# Minibinder mutations at the surface of FlgN

The target is the flagellar export chaperone FlgN from Oscillospiraceae: MMDKKTSGSLISYFEKLLDFYRNFLGLEKEKLDDLQNGRLDLLDECLKREQAFVLEARGLEQERAKLMNLTPQPDAKFHALIPQFPGECREQAQALFRQLSSVLTEMKETNRQNTVLLEQKIHTASAVIGKLKNRPELRKIYDEKIRGGNQPPAFLSTKI

The starting minibinder is: LLYALIKNLFFSIAFSEILDLFNDDGDPDEIPKAIDFLDEIFPILEKIEPDDDIEEVMKKVKEKFSEIFKEIEKK

A model of the two together, with the target as the first chain:
Amino acid sequence: MMDKKTSGSLISYFEKLLDFYRNFLGLEKEKLDDLQNGRLDLLDECLKREQAFVLEARGLEQERAKLMNLTPQPDAKFHALIPQFPGECREQAQALFRQLSSVLTEMKETNRQNTVLLEQKIHTASAVIGKLKNRPELRKIYDEKIRGGNQPPAFLSTKI
Amino acid sequence: LLYALIKNLFFSIAFSEILDLFNDDGDPDEIPKAIDFLDEIFPILEKIEPDDDIEEVMKKVKEKFSEIFKEIEKK
């Protein structure tokens, strides 16, 4: 049974972690919306924002590691720790675990959708570029349109 | 623009692999591996430059990611 001070600190940490992943999920859903609506010029900024979230996650992991060193089992998984929380804290820990699992599941599905759309966009762009290999004058027109964030001319697009 | 798509695809692939390391319980104990892997991925993504052959770029990046995944699985 963990003491009440350590239990409270872990609860606070997992509340921070849940909020962090909810915000990260929000960003992944923004990316999905941008991909669905053809706002491809925003992708470089999205990647920078994702990198910032990963850096923040490193800080959260350092905090977790310090807190776990105060427990009898520093290597224990969170799910295995839940029975060691005292009474009321145990219910809080279990609720947080379920909420975190739900957010991570939703993030997995959102990421899967983003991956599918990215693959489709790359395939389409690659096919268009292949059609332009013997026509450098049209290639310049396509590149100029894409660089500006515009839709390519219809005769150059297969699925955009 | 095409390289922005490629960078984001490889992030999504790496993120998918990391999210699959979480068990169905959403256990945060896999976070250290996730963070270490993502820290290795971003420099690779920054090195993706315009190239004559997009398929060759994708092949090289996939090979590098496979090396990183193998190292993570050893832990």

All structures and binding effects described here are computed, not measured.

## The middle of the interface

The first mutant is Leu38→Lys, in the binder's helix 2, where leucine rests against the target's Val54. The mutation is predicted to destabilize the complex severely. No reliable bound arrangement emerges, so the lysine's contacts are unknown. A charged group is probably costly in this nonpolar spot. The starting design remains the current lead.

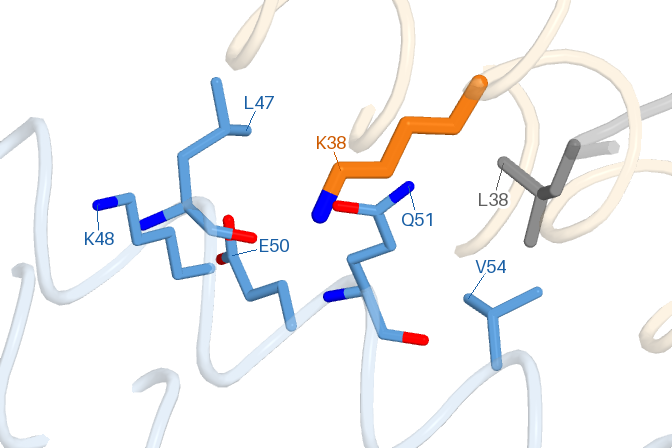
Leu38→Lys, laid onto the earlier design's pose near the target's Gln51 and Val54; in close-ups the old side chain is gray, the new one orange and target residues blue. These views use one predicted model apiece and draw its polar contacts as dashes; a bond that most other predictions lack is treated as absent in the text.

Asn8→Val changes a helix 1 residue that hydrogen-bonds to the target's Lys31 and the backbone of Leu43, and touches Leu43 and Leu118. With this mutation, the complex is predicted to form about as readily. Valine meets the same residues without the hydrogen bonds. Nonpolar contact may compensate, since bonds to the target partly just replace bonds to water. Asn8 stays.

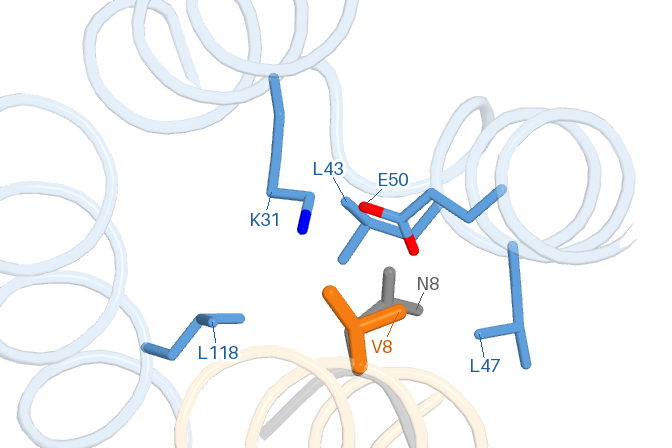
Asn8→Val with the target's Lys31, Leu43 and Leu118.

## The start of helix 1

Leu5→Met replaces a leucine lying against the target's Leu43, Lys121 and Ile122. In predicted binding, this mutant is improved. Methionine keeps those neighbours and also reaches Leu40 and Leu118. Its longer, flexible side chain may fit this largely hydrophobic patch better in this design. The mutant becomes the current lead.

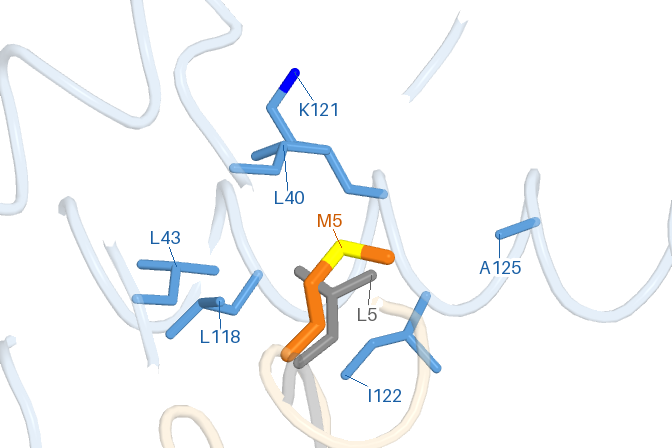
Leu5→Met among the target's Leu40, Leu43, Leu118, Lys121 and Ile122.

Next comes Leu2→Ile, where leucine touches the target's Ile122 and Ile129. We'd expect this mutant to bind more strongly than the current lead. Isoleucine trades Ile122 for Ala125 and Ser126 while keeping Ile129, and the binder's Asp52 gains a salt bridge to the target's Arg139. The two side chains are the same size, so shape is the likely cause. Ile2 is carried forward with Met5.

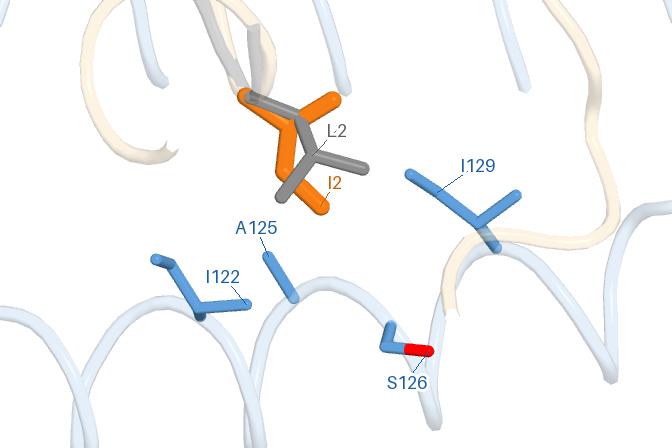
Leu2→Ile beside the target's Ile122, Ala125, Ser126 and Ile129.

## Nonpolar and charged sites along helices 1 and 2

Phe42→Ile replaces a helix 2 ring that spans the target's Leu47, Gln51 and Val54. When it is introduced into the current lead, predicted binding declines. Isoleucine reaches only Gln51, and several polar contacts elsewhere disappear. The smaller side chain probably leaves the two nonpolar residues less well covered. Phe42 is kept.

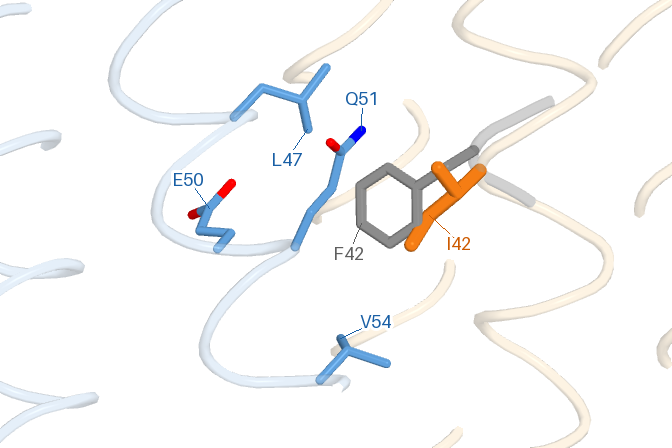
Phe42→Ile facing the target's Leu47, Gln51 and Val54.

Leu9→Arg alters a helix 1 residue nestled among the target's Thr115, Leu118, Glu119 and Ile122. Against the current lead, the prediction is weaker binding. Arginine forms a salt bridge with Glu119 but loses Thr115, and salt bridges elsewhere drop out. The new charge pair apparently cannot make up for leucine's nonpolar fit, and Leu9 stays.

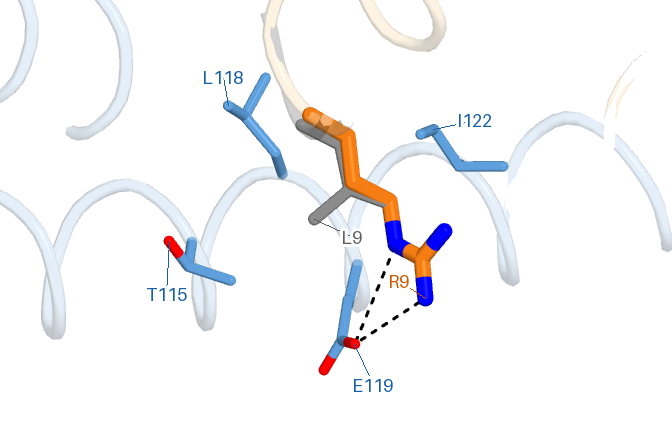
Leu9→Arg with the target's Thr115, Leu118, Glu119 and Ile122.

Glu30→Lys + Asp39→Glu changes two acidic residues in helix 2, which form salt bridges with the target's Lys77 and Arg58, respectively. The pair is predicted to leave the complex essentially unchanged. Lys30 finds no lasting partner, while Glu39 keeps the bridge to Arg58. The link to Lys77 may be worth little, though opposing effects could cancel. Neither mutation is kept.

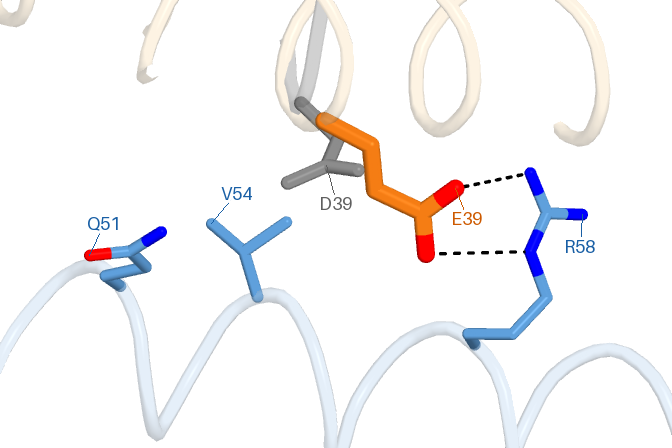
Asp39→Glu near the target's Gln51, Val54 and Arg58.

In Lys7→Leu + Asp20→Asn, the original lysine pairs with the target's Asp44 and leans on Leu47, while the aspartate only grazes Lys108. If the binder takes both mutations, the complex is predicted to form far less readily. The mutant has no dependable placement on the target. Losing the Asp44 salt bridge is a plausible cause, but neither mutation is tested alone. Both are dropped.

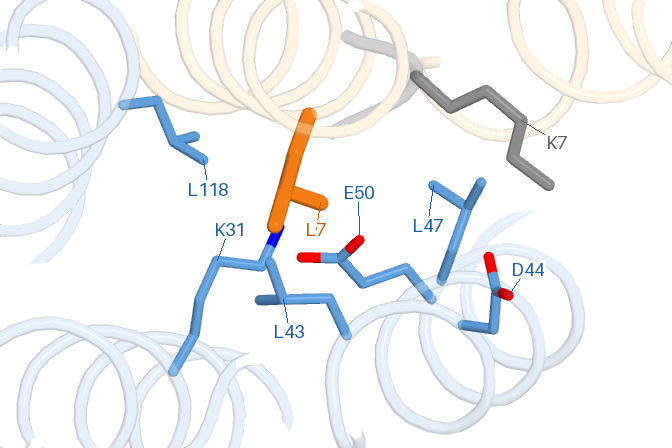
Lys7→Leu, laid onto the earlier design's pose near the target's Asp44 and Leu47.

## Around the target's Phe24 and Glu28

Ile35→Phe enlarges a helix 2 residue that contacts the target's Phe24, Val54 and Ala57. Binding-wise, the mutant is predicted to be about unchanged. The ring retains those partners and adds Phe20. There seems to be room for a larger hydrophobic group, but no net reward for supplying one. The current lead keeps Ile35.

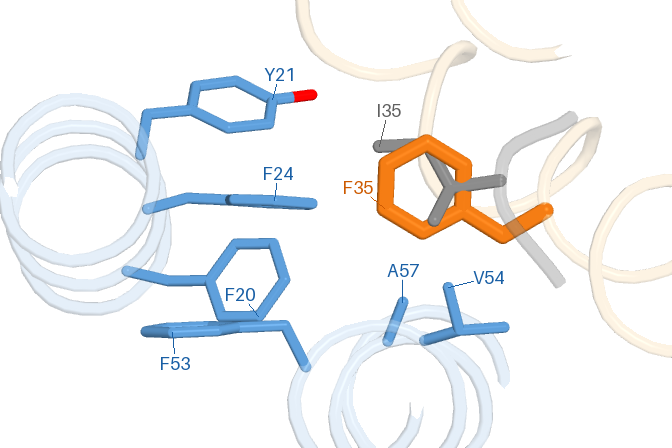
Ile35→Phe with the target's Phe20, Phe24, Val54 and Ala57.

Ser12→Gln lengthens a helix 1 residue whose backbone hydrogen-bonds to the target's Asn111. We'd expect binding on par with the current lead's. Glutamine preserves that bond, adds hydrogen bonds to Glu28 and Lys31, and touches Asn114, although some distant contacts are lost. The cost of drying and immobilizing a long polar side chain may offset the gains. Ser12 remains.

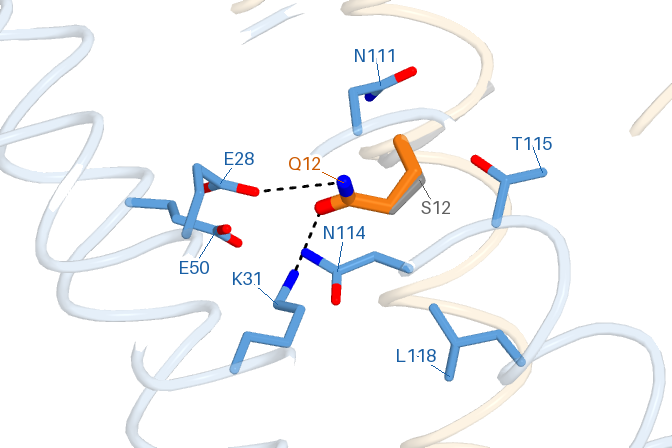
Ser12→Gln with the target's Glu28, Lys31, Asn111 and Asn114.

Phe11→Leu removes a helix 1 ring that lies against the target's Leu47 and Glu50. With it in the current lead, modelled binding declines. Leucine touches the same residues, but the binder's Phe15 loses the target's Met107 and Asn111, and its Lys7 loses the bridge to Asp44. The ring's bulk may help seat this stretch of helix, so Phe11 is retained.

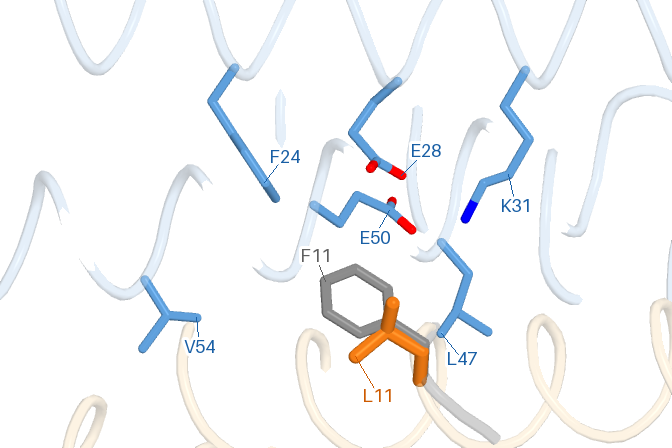
Phe11→Leu near the target's Phe24, Leu47 and Glu50.

## Helix 2, the preceding loop and the N-terminus

Leu45→Arg changes a helix 2 residue that only brushes the target's Leu47. Compared with the current lead, predicted binding is much weaker. Arginine makes just glancing contact with Leu47 and Gln51, which hardly explains so large an effect. However, the binder's Phe42 loses Leu47 and its Lys7 loses Asp44, suggesting that leucine helps hold its neighbours in position. Leu45 stays.

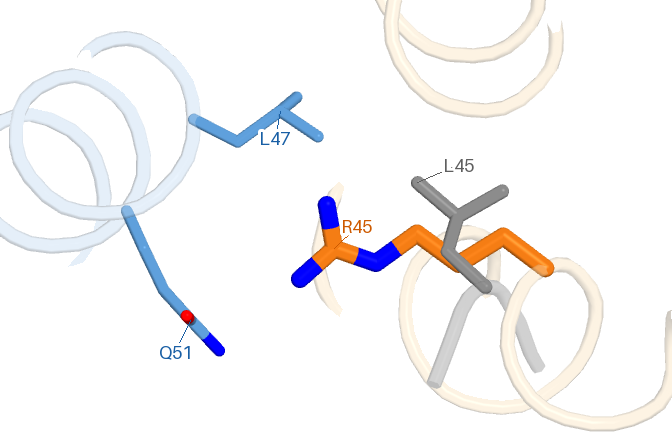
Leu45→Arg beside the target's Leu47 and Gln51.

Asp25→Gln + Asp36→Trp removes two negative charges: Asp25, in the loop, pairs with the target's Lys77, and Asp36, in helix 2, with Arg58. Together they are predicted to leave the complex about as stable. Gln25 has no persistent contact, Trp36 lies against Arg58 and Glu61, and the binder's Asp39 also loses its bridge to Arg58. Tryptophan's broad surface may offset the missing charge pairs. The current lead is unchanged.

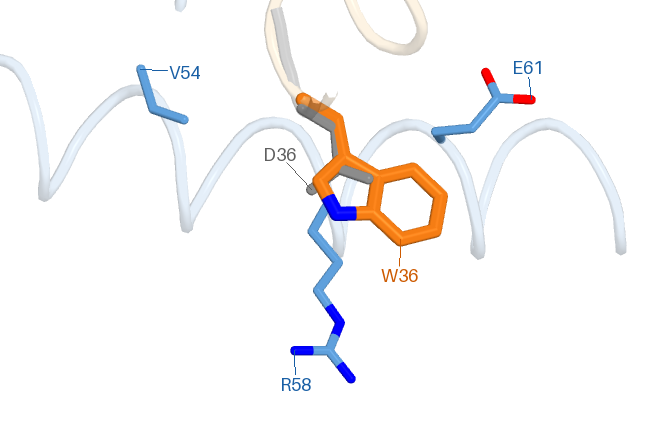
Asp36→Trp with the target's Arg58 and Glu61.

Leu1→Met + Pro32→Val alters two distant sites. The binder's N-terminal leucine skims the target's Leu40 and Asp143, while its helix 2 proline touches Leu17 and Ala57. With both mutations, the complex is predicted to form more readily. Met1 settles against Leu40, Asp41 and Ile146. Valine keeps proline's partners, adds Leu60 and makes a backbone hydrogen bond to Tyr21. Fuller nonpolar contact at either site could be responsible, as could restoring the backbone NH that proline lacks. Both mutations enter the current lead.

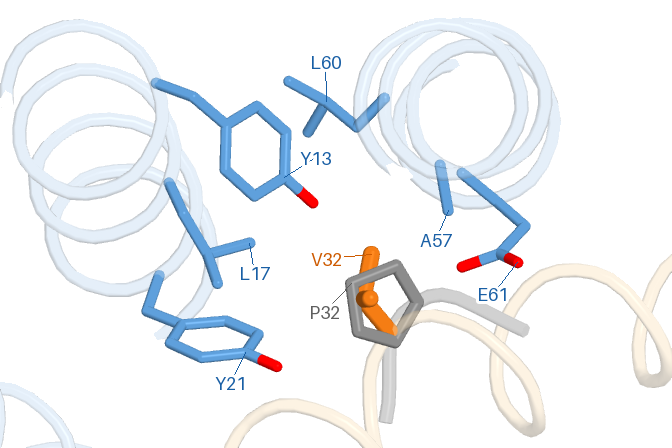
Pro32→Val among the target's Leu17, Tyr21, Ala57 and Leu60.

## Helix 1 and the start of helix 2

Phe11→Glu puts an acid in place of the ring that contacts the target's Leu47 and Glu50. In predicted binding, the mutant is impaired. Glutamate still touches Leu47 and gains a salt bridge to Lys31, but sits close to the negative charges of Glu28 and Glu50. Repulsion probably contributes, yet uncharged leucine also scores below phenylalanine here, so losing the ring may be the shared problem. Phe11 stays.

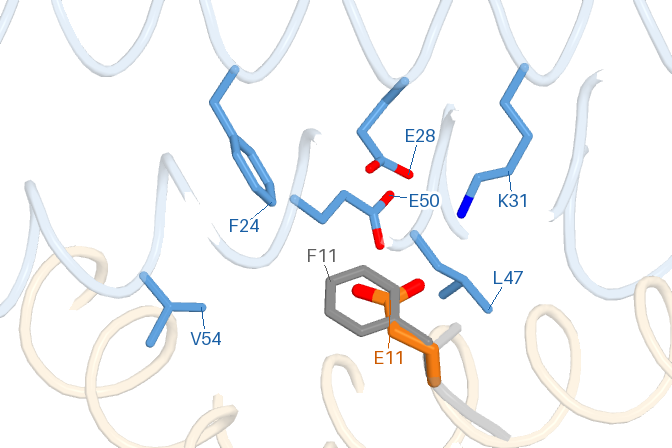
Phe11→Glu with the target's Glu28, Lys31, Leu47 and Glu50.

Leu9→Arg now goes into the updated lead, where leucine still meets the target's Thr115, Leu118, Glu119 and Ile122. We'd expect weaker binding than the current lead's. Arginine again pairs with Glu119, this time losing Leu118 as well as Thr115. The agreement between two backgrounds suggests that nonpolar fit matters more here than the nearby charge. Leu9 is kept.

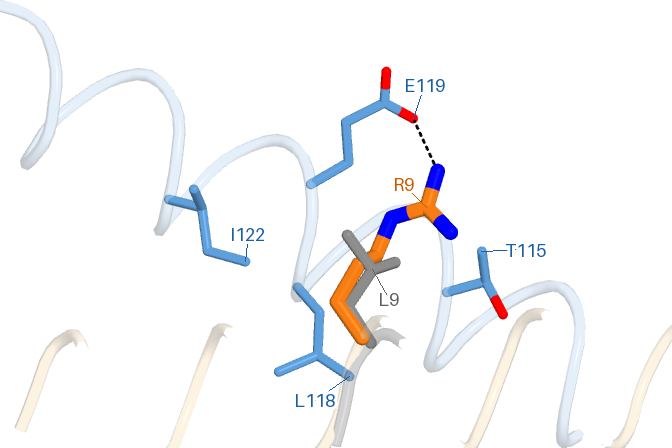
Leu9→Arg in the updated lead, with the target's Thr115, Leu118, Glu119 and Ile122.

Asp29→Glu + Glu30→Lys changes the start of helix 2. Aspartate touches the target's Phe14 and forms a salt bridge with Arg64, while glutamate makes only faint contact with Lys77. When both are introduced, predicted binding holds steady. Glu29 gives up Arg64 and lies against Phe14 and Phe78, and Lys30 just grazes Asp75 and Lys77. This edge seems tolerant of rearranged charges. Neither mutation is carried forward.

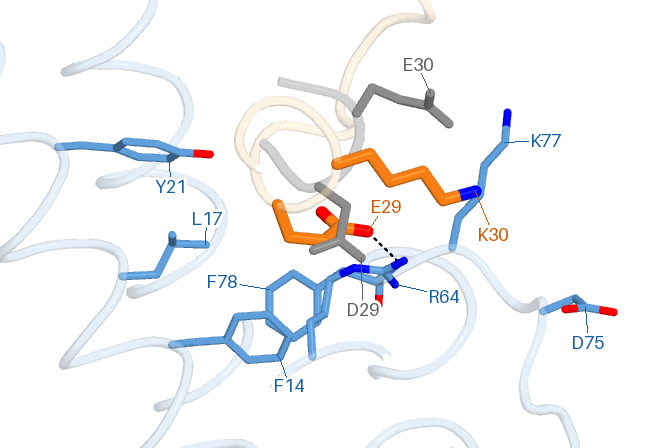
Asp29→Glu + Glu30→Lys near the target's Phe14, Arg64, Asp75, Lys77 and Phe78.

Met5→Leu restores the starting residue where methionine contacts the target's Leu40, Leu43, Leu118, Lys121 and Ile122. Against the current lead, predicted binding is about equivalent. Leucine loses Leu118 but now reaches Leu40, which it does not in the starting design. Methionine's earlier advantage thus seems to depend on context, perhaps because the neighbouring Met1 and Ile2 change how this end sits. Met5 remains.

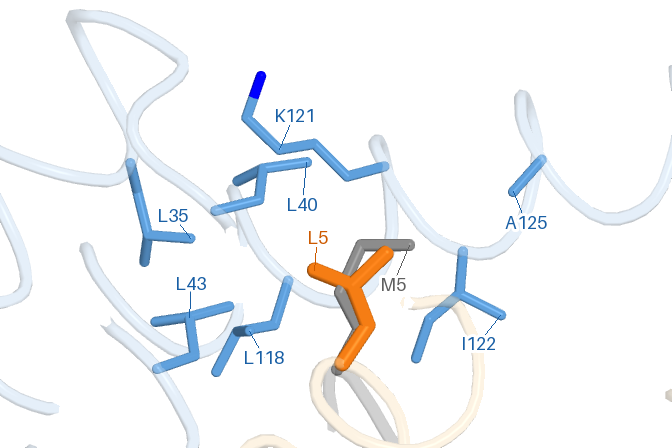
Met5→Leu among the target's Leu40, Leu43, Leu118, Lys121 and Ile122.

## The whole interface

The best design carries Leu1→Met + Leu2→Ile + Leu5→Met + Pro32→Val. It is predicted to bind far better than the starting design, and its interface is modelled with confidence.

Its sequence is: MIYAMIKNLFFSIAFSEILDLFNDDGDPDEIVKAIDFLDEIFPILEKIEPDDDIEEVMKKVKEKFSEIFKEIEKK

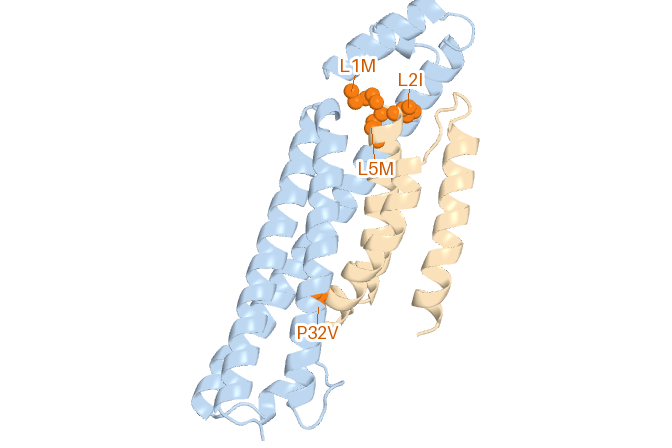
The final complex, with the target in pale blue, the binder in pale orange and side chains that differ from the start as orange spheres.

The predictions favor well-fitted hydrophobic side chains along two binder helices. In helix 1, that means isoleucine at position 2 beside the target's Ile129, methionine or, in the final background, leucine at 5 against Leu43 and Ile122, leucine at 9 against Leu118, and phenylalanine at 11 over Leu47. In helix 2, they favor Leu38, Phe42 and Leu45 along the target's Val54 and Leu47, with isoleucine or phenylalanine at 35. The binder's Met1 and Val32 are favored as a pair, and Lys7 and Asp20 are best kept, since changing both is predicted to be very costly.

Polar contacts are otherwise more negotiable. Removing hydrogen bonds at binder position 8, adding them at 12, or rearranging charges opposite the target's Arg58, Arg64 and Lys77 makes little predicted difference. What the predictions disfavor is shrinking the binder's rings at 11 and 42, or placing a charge at 9, 11, 38 or 45, even where it gains a salt bridge.